# Side-chain swaps in a minibinder against glia maturation factor

Target, a metazoan glia maturation factor: MSQSPEVCDVDEALVAKLKAFRFRKATNNAAIIMKIDMNKQLVVLDEELEDISLDDLRNELPEQQPRYPFGFPCYQHHHGDGRVSYPLIFIFSSPCDCKPVMQMMYAGSKLRLVKTLNLTKVFEVRDTEELTEEWLKDKLSLFT

Starting binder, 64 residues: GIRERARELRARAIRLYASFPEGSEDAREARFMILQFAKHFESGSERRFEAFLDFLERYLESVQ

Backbone model:
């Protein structure tokens, strides 16, 4: 019986922004980075990024703090059956150099965030340098 | 039982909080855990509360 704690709730303003982001008509490469606000005990907006590459995202992520980037609607995924899709991707960035307590807080808050947004493409990196197009291609290959 | 475990873990968290300098990052982290304890205690879900106690225990072991 797997028990996952639900540490932080999700800020209502963030939920609204993520719904708008998810259903926006624009197809440019964009991302939203989310973080935990310790004082409010909420997952909140950290940054909004427009017209960015995966490399740009990697450079924006802290190497010693966890974060939750979400986005990349313009990345093309070529399925083995010839289909092409443009998935929205949630990443739990949990660098190994983070304080264990911070990794625990973010890990314990991830499930509620994922459930609240009905996310299906949920991946984790333990080093921001892992966040490459090759890595993403490999992860997406697990979905048909 | 679960009530005695909860009291013990909360007491450990409060002692840990008191051991850190006021305003320090470590104190803020400990305070966060104490506030989360209260939230999960009030939730009424014994299953979620026990999951939180496991989480709190791992935290305490990581900093002690």
């Amino acid at each position: 019986m797997s028990q996952s704690p639900e540490v932080c709730d999700v800020d209502e303003a963030l939920v609204a922004k993520l719904k708008a982001f998810r259903f926006r008509k624009a197809t440019n490469n964009a991302a939203i980075i989310m973080k935990i606000d310790m004082n409010k005990q909420l997952v909140v907006l950290d940054e909004e990024l427009e017209d960015i590459s995966l490399d740009d995202l990697r450079n924006e992520l802290p190497e010693q703090q966890p974060r939750y980037p979400f986005g990349f609607p313009c990345y093309q995924h070529h399925h083995g059956d010839g289909r092409v899709s443009y998935p929205l991707i949630f990443i739990f960035s949990s660098p190994c150099d983070c304080k264990p307590v911070m990794q625990m807080m973010y890990a314990g808050s991830k499930l509620r965030l994922v459930k609240t947004l009905n996310l299906t493409k949920v991946f984790e990196v333990r080093d921001t340098e892992e966040l490459t197009e090759e890595w993403l291609k490999d992860k997406l290959s697990l979905f048909t | 039982g679960i009530r005695e475990r909860a009291r013990e873990l909360r007491a450990r968290a409060i002692r840990l909080y008191a051991s850190f300098p006021e305003g320090s990052e470590d104190a803020r982290e400990a305070r966060f855990m104490i506030l989360q304890f209260a939230k999960h205690f009030e939730s009424g879900s014994e299953r979620r509360f026990e999951a939180f106690l496991d989480f709190l225990e791992r935290y305490l072991e990581s900093v002690q």

The site on the target combines a nonpolar helical patch (V101, M102, M104, M105), the N-terminal loop from Q3 to D9, loop residues M38 and K99, and strand residue Q41. The binder meets it with helices 2 and 3.

All structures and outcomes here are computed predictions, not measurements. Each candidate is compared with the parent sequence, the best design up to that point, and every swap is in the binder.

## E29K

For E29K, predicted binding is lower. In helix 2 of the parent, E29 lies against target M38, V101 and M105 and forms a salt bridge with target K99. The candidate cannot be placed reliably, possibly because lysine turns that attraction into repulsion. E29 stays.

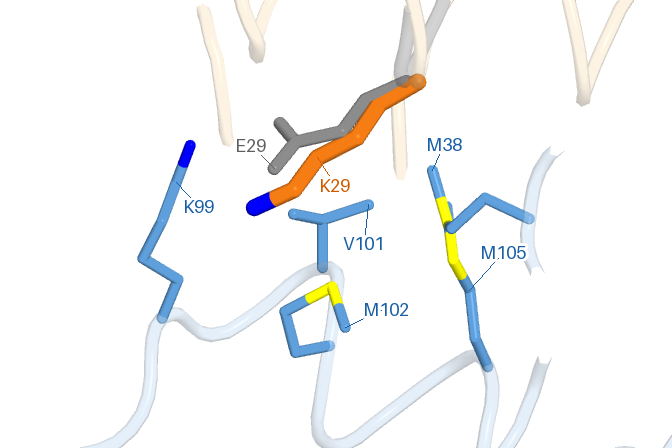
E29K laid onto the parent's pose near target M38, K99, V101 and M105, with the old side chain gray, the new one orange and target residues blue. Each close-up shows one of several predicted models, with close polar atoms joined by dashes; the text goes by what most predictions agree on, which may be fewer bonds.

## Q36E/F55M

In this binder, Q36E/F55M reduces predicted binding. Q36 in helix 2 hydrogen-bonds to target Q41 and the backbone of target V7, while F55 in helix 3 rests against target P5, V7 and M104. No dependable pose emerges. Glutamate lacks the amide's hydrogen-bond donor, which may matter, but either swap could be responsible. Neither is kept.

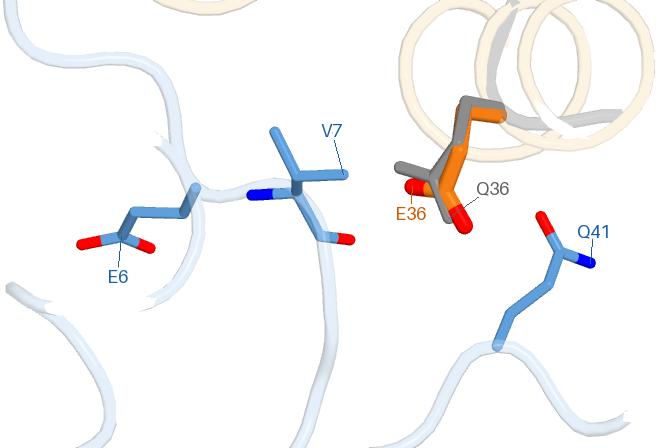
Q36E overlaid on the parent's pose, with target E6, V7 and Q41.

## A51L/R58E

The A51L/R58E candidate is expected to bind less tightly than the parent sequence. Both positions are in helix 3, where A51 contacts target Q3 and R58 grazes target M104. These modest contacts do not explain the loss, and the new pose is uncertain. The parent stands.

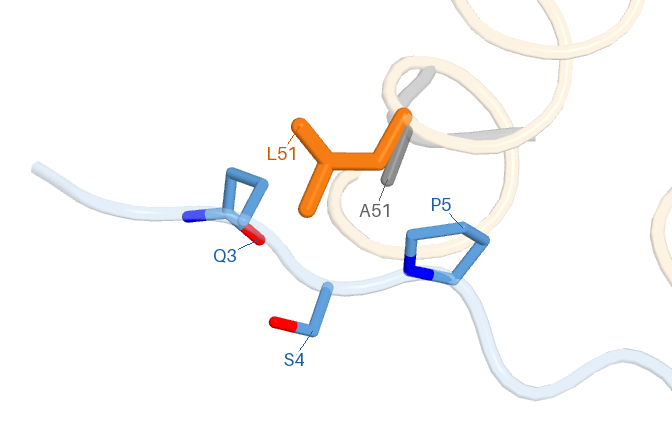
A51L overlaid on the parent's pose, with target Q3, S4 and P5.

## R28Q/A51L

Following R28Q/A51L, the binder is predicted to bind more tightly. In helix 2, R28 brushes target M38 and N39, whereas Q28 brushes only M38. L51 meets target Q3, as alanine does.

Leucine may cover the N-terminal loop better, but the contacts change little and neither swap is isolated. Since A51L also appears in the preceding candidate, its companion swap evidently matters. R28Q/A51L becomes the parent sequence.

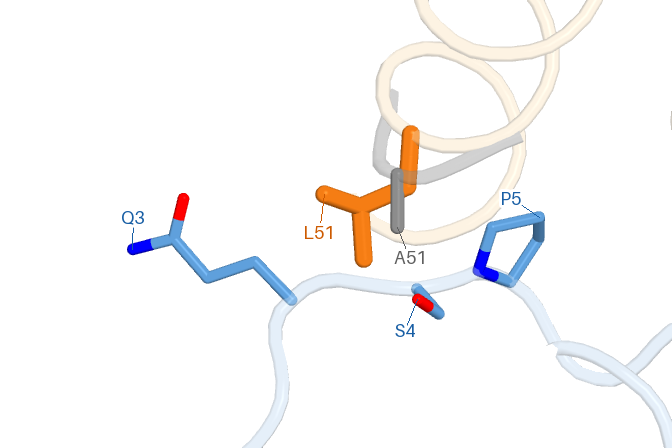
A51L beside target Q3, S4 and P5.

## D26N/F55V

D26N/F55V greatly hurts modelled binding. D26 in helix 2 forms a salt bridge with target K99, and F55 covers target P5, V7 and M104. Asparagine removes the charge and valine shortens the nonpolar reach, so either could account for the absence of a reliable pose. Both are dropped.

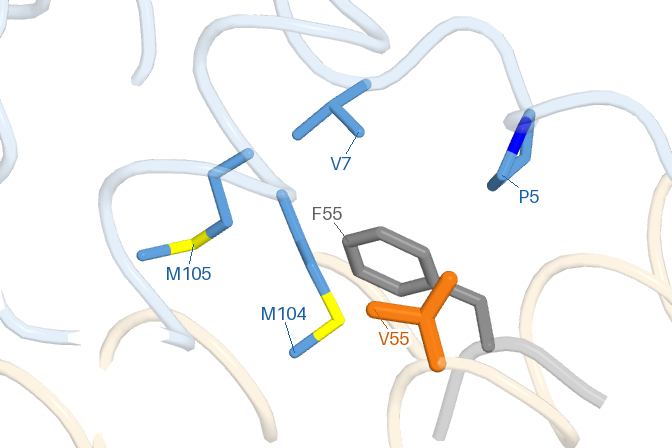
F55V with target P5, V7, M104 and M105.

## F32Y/R58M

F32Y/R58M yields a binder computed to be far looser than the parent sequence. F32 in helix 2 sits among target V7, C8, M38, Q41 and M105, and R58 now leans on target M104. The candidate's placement is unresolved. A tyrosine hydroxyl may be costly in this largely nonpolar pocket, although R58M could contribute. The parent is retained.

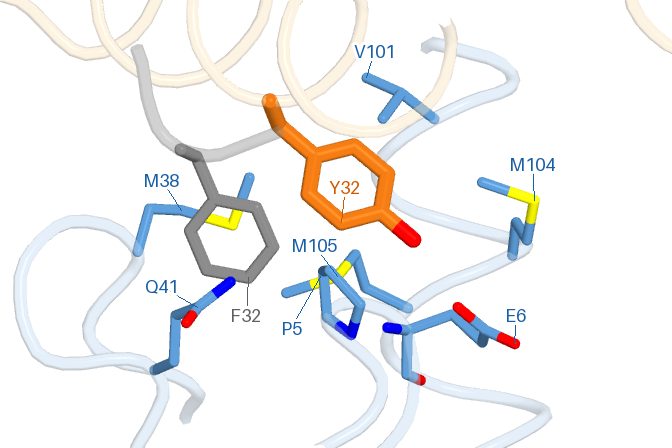
F32Y with surrounding target residues, including M38, Q41 and M105.

## R31K/F32W

For R31K/F32W, predicted binding is lower. In helix 2, K31 loses the marginal contact of R31 with target N39. W32 keeps target M38 and M105 and gains V101, but gives up V7, C8 and Q41.

The pose shifts: binder M33 reaches target V101, while binder E29 loses target M38, M105 and the K99 salt bridge. The indole may be too large for the phenylalanine's seat. Neither swap is kept.

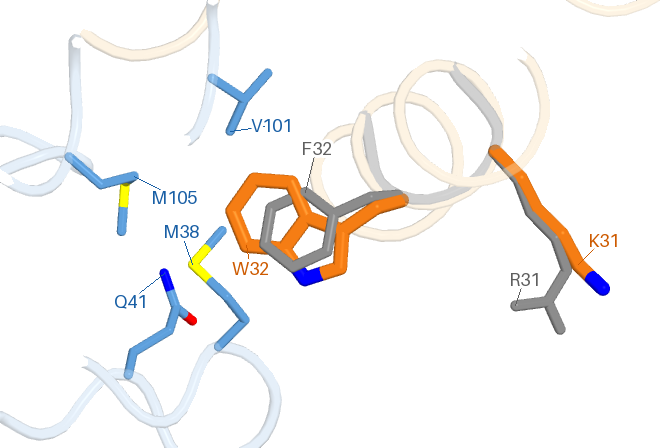
F32W and R31K, with the old binder laid onto the new pose near target M38, Q41, V101 and M105.

## Q36M/R48H

In this binder, Q36M/R48H reduces computed binding. M36 still touches target V7 and Q41 but loses glutamine's hydrogen bonds to them. In helix 3, R48 forms a salt bridge with target E6, whereas H48 makes no lasting contact. Binder H40 also loses its hydrogen bond to the E6 backbone. Weaker polar anchoring of the loop is a plausible cause, and the parent stands.

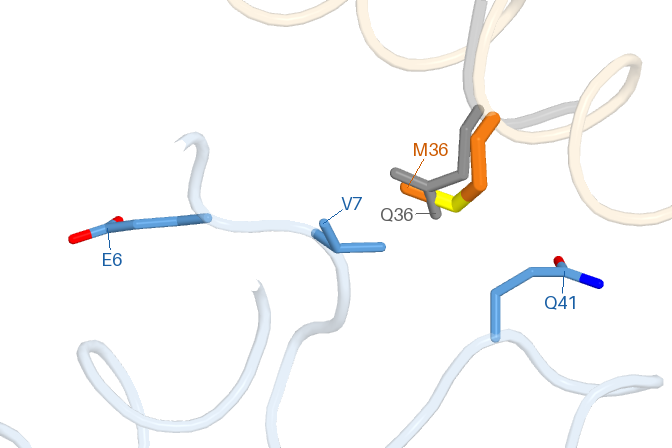
Q36M with target E6, V7 and Q41.

## F55M

Taken alone, F55M is expected to bind far less tightly than the parent sequence. A flexible chain replaces the ring that contacts target P5, V7 and M104, and no trustworthy pose results. This parent may depend on the rigid ring to seat helix 3. F55 stays.

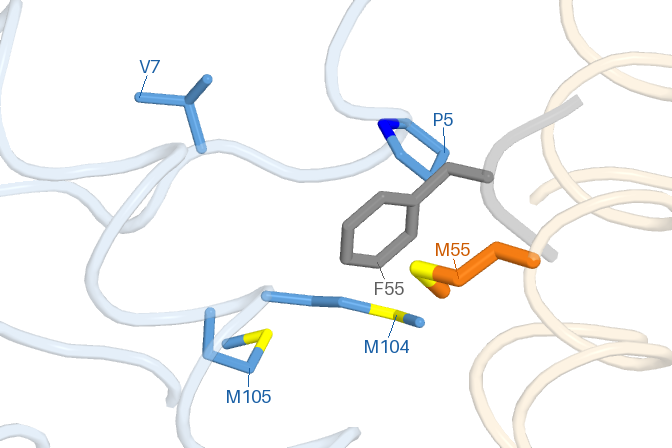
F55M with target P5, V7, M104 and M105.

## A38E

Following A38E, the binder is predicted to bind about as tightly as the parent sequence. Neither alanine nor glutamate at this helix 2 position contacts the target consistently, which probably explains why the charge is tolerated. The swap is not carried forward.

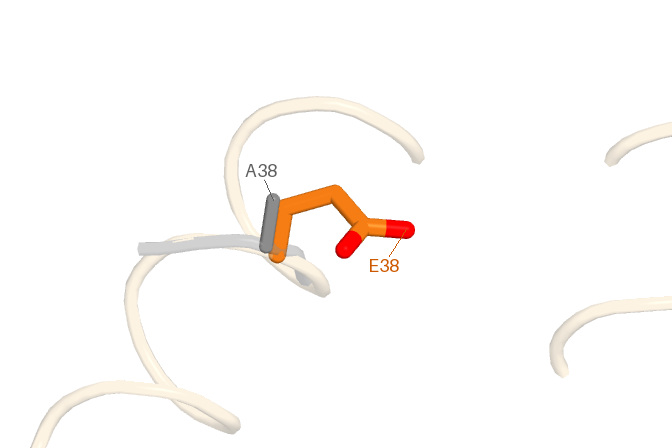
A38E, with no target residue close enough to be drawn.

## I14E/S62E

I14E/S62E neither clearly helps nor hurts modelled binding. Position 14 in helix 1 has no stable target contact before or after. E62 in helix 3 gains a contact with target P100, but binder Q36 loses its bond to the target V7 backbone and binder K39 its salt bridge with target D9. These changes may offset each other. The parent is retained.

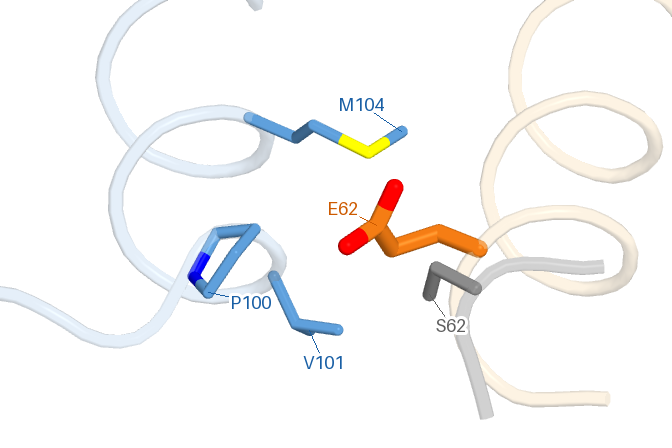
S62E with target P100, V101 and M104.

## R48Y

R48Y yields a binder computed to be far looser than the parent sequence. R48 pairs with target E6, although it also lies near the like charge of target R112. Tyrosine leaves the pose undetermined; its bulky ring may forfeit the salt bridge without offering a well-placed substitute. R48 stays.

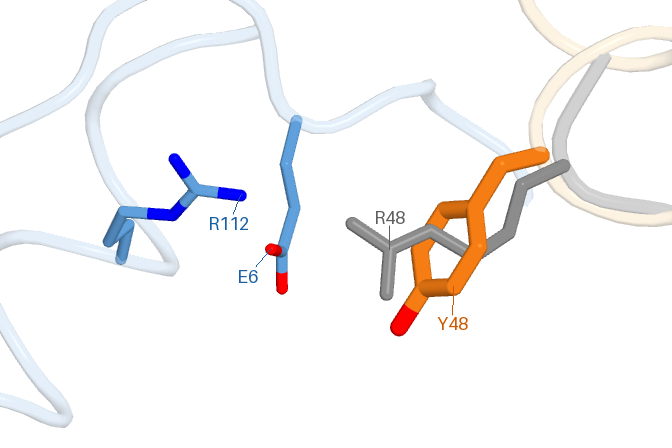
R48Y overlaid on the parent's pose, with target E6 and R112.

## R47Q/Y59V

For R47Q/Y59V, predicted binding is much lower. In helix 3, R47 only skims target Q3, while Y59 lies against target V101. Valine may be too short to preserve the latter contact, but the candidate has no reliable pose and the swaps are not separated. Both are discarded.

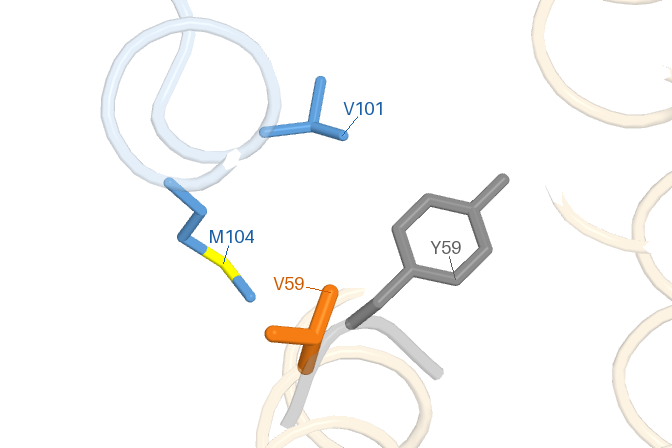
Y59V overlaid on the parent's pose, with target V101 and M104.

## M33K/K39V

In this binder, M33K/K39V sharply reduces predicted binding. In helix 2, M33 touches target M105, while K39 pairs with target D9 and hydrogen-bonds to the target V7 backbone. The candidate finds no clear placement. Adding charge beside a nonpolar patch and removing it from a salt bridge could both be costly. The parent stands.

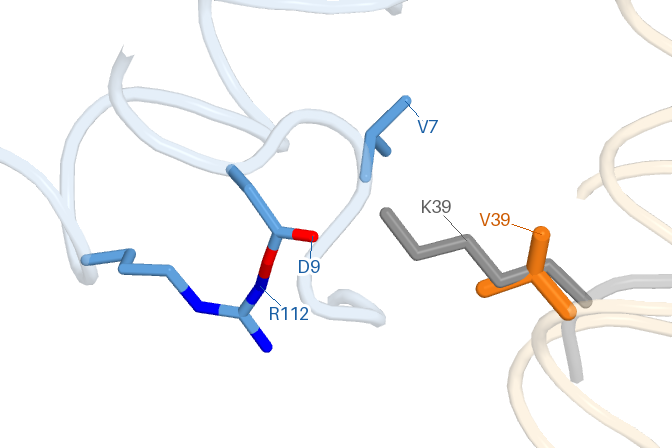
K39V overlaid on the parent's pose, with target V7, D9 and R112.

## F32L/R48I

The F32L/R48I candidate is expected to bind far less tightly than the parent sequence. Leucine may underfill the space F32 occupies between target V7, M38 and M105, and isoleucine cannot reproduce the salt bridge from R48 to target E6. The pose is uncertain, as is each swap's share of the loss. Neither is kept.

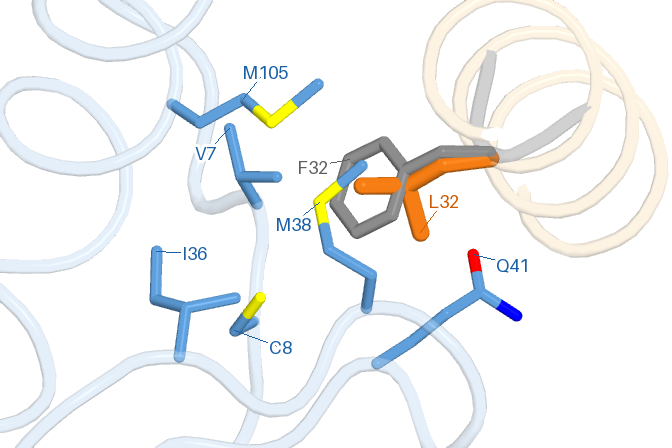
F32L overlaid on the parent's pose, with target V7, C8, I36, M38, Q41 and M105.

## E29I/R48Q

Following E29I/R48Q, the binder is predicted to bind far more tightly. I29 keeps the contacts with target M38, V101 and M105 and adds M102. It gives up the salt bridge to target K99, but binder E25 now pairs with that lysine and hydrogen-bonds to target Q65.

Q48 trades the salt bridge with target E6 for packing and a backbone hydrogen bond to the same residue, and removes a positive charge near target R112. Binder L51 also reaches target S4.

Isoleucine plausibly suits the methionine-rich patch better than glutamate or lysine. Glutamine may offer the loop a polar contact that histidine, tyrosine and isoleucine do not. The gain belongs to the pair, and this candidate becomes the parent sequence.

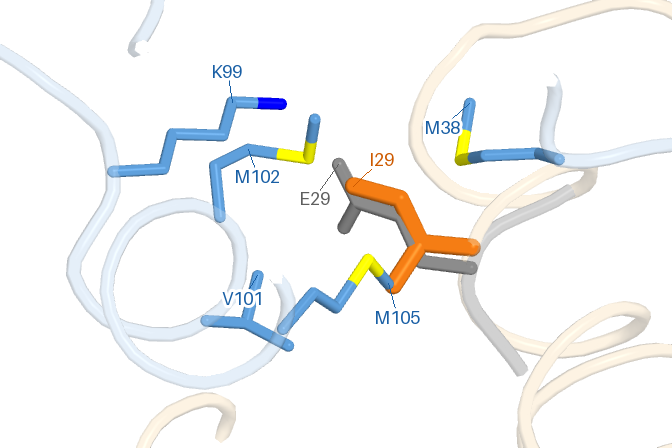
E29I with target M38, K99, V101, M102 and M105.

## F55M in the E29I/R48Q background

F55M helps modelled binding in this parent. M55 retains the ring's contacts with target P5, V7 and M104 and adds M105, which binder M33 no longer touches.

The same swap causes a large predicted loss before E29I/R48Q is present. One reading is that an interface better anchored elsewhere can exploit methionine's flexibility without needing the ring's rigidity. The swap is kept.

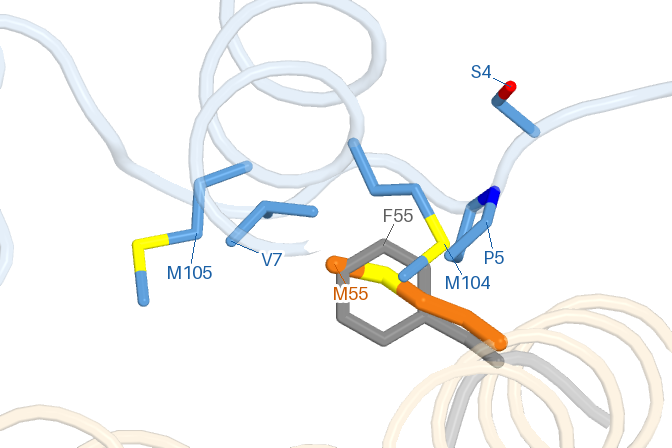
F55M with target S4, P5, V7, M104 and M105.

## R28Q/E29I/R48Q/A51L/F55M

The best design carries these five swaps. Its predicted binding is far better than that of the starting binder, and its interface is modelled with confidence.

Final sequence: GIRERARELRARAIRLYASFPEGSEDAQIARFMILQFAKHFESGSERQFELFLDMLERYLESVQ

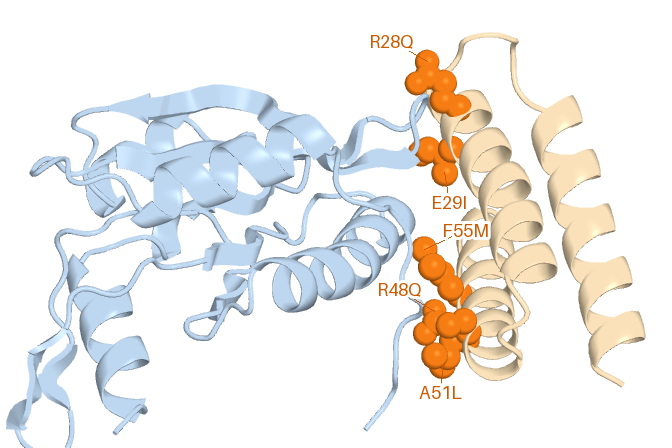
The whole final complex, with the target pale blue, the binder pale orange and side chains that differ from the start as orange spheres.

## What the target favors

The predictions favor a nonpolar center on the binder: phenylalanine at 32, isoleucine at 29 against the target's methionines, and tyrosine at 59 over target V101. Leucine at 51 lies along target Q3 to P5. Methionine at 55 is favored only once I29 and Q48 are present.

Around this center, the favored design places polar partners. Binder Q36 hydrogen-bonds to target Q41, and binder H40 and Q48 to the target E6 backbone. Binder K39 pairs with target D9, and binder E25 and D26 with target K99.

The predictions argue directly against lysine at 29 and tyrosine at 48. Paired swaps also suggest, less firmly, avoiding tyrosine, tryptophan or leucine at 32, valine at 55 or 59, and loss of the amide at 36 or the charges at 26, 39 and 58.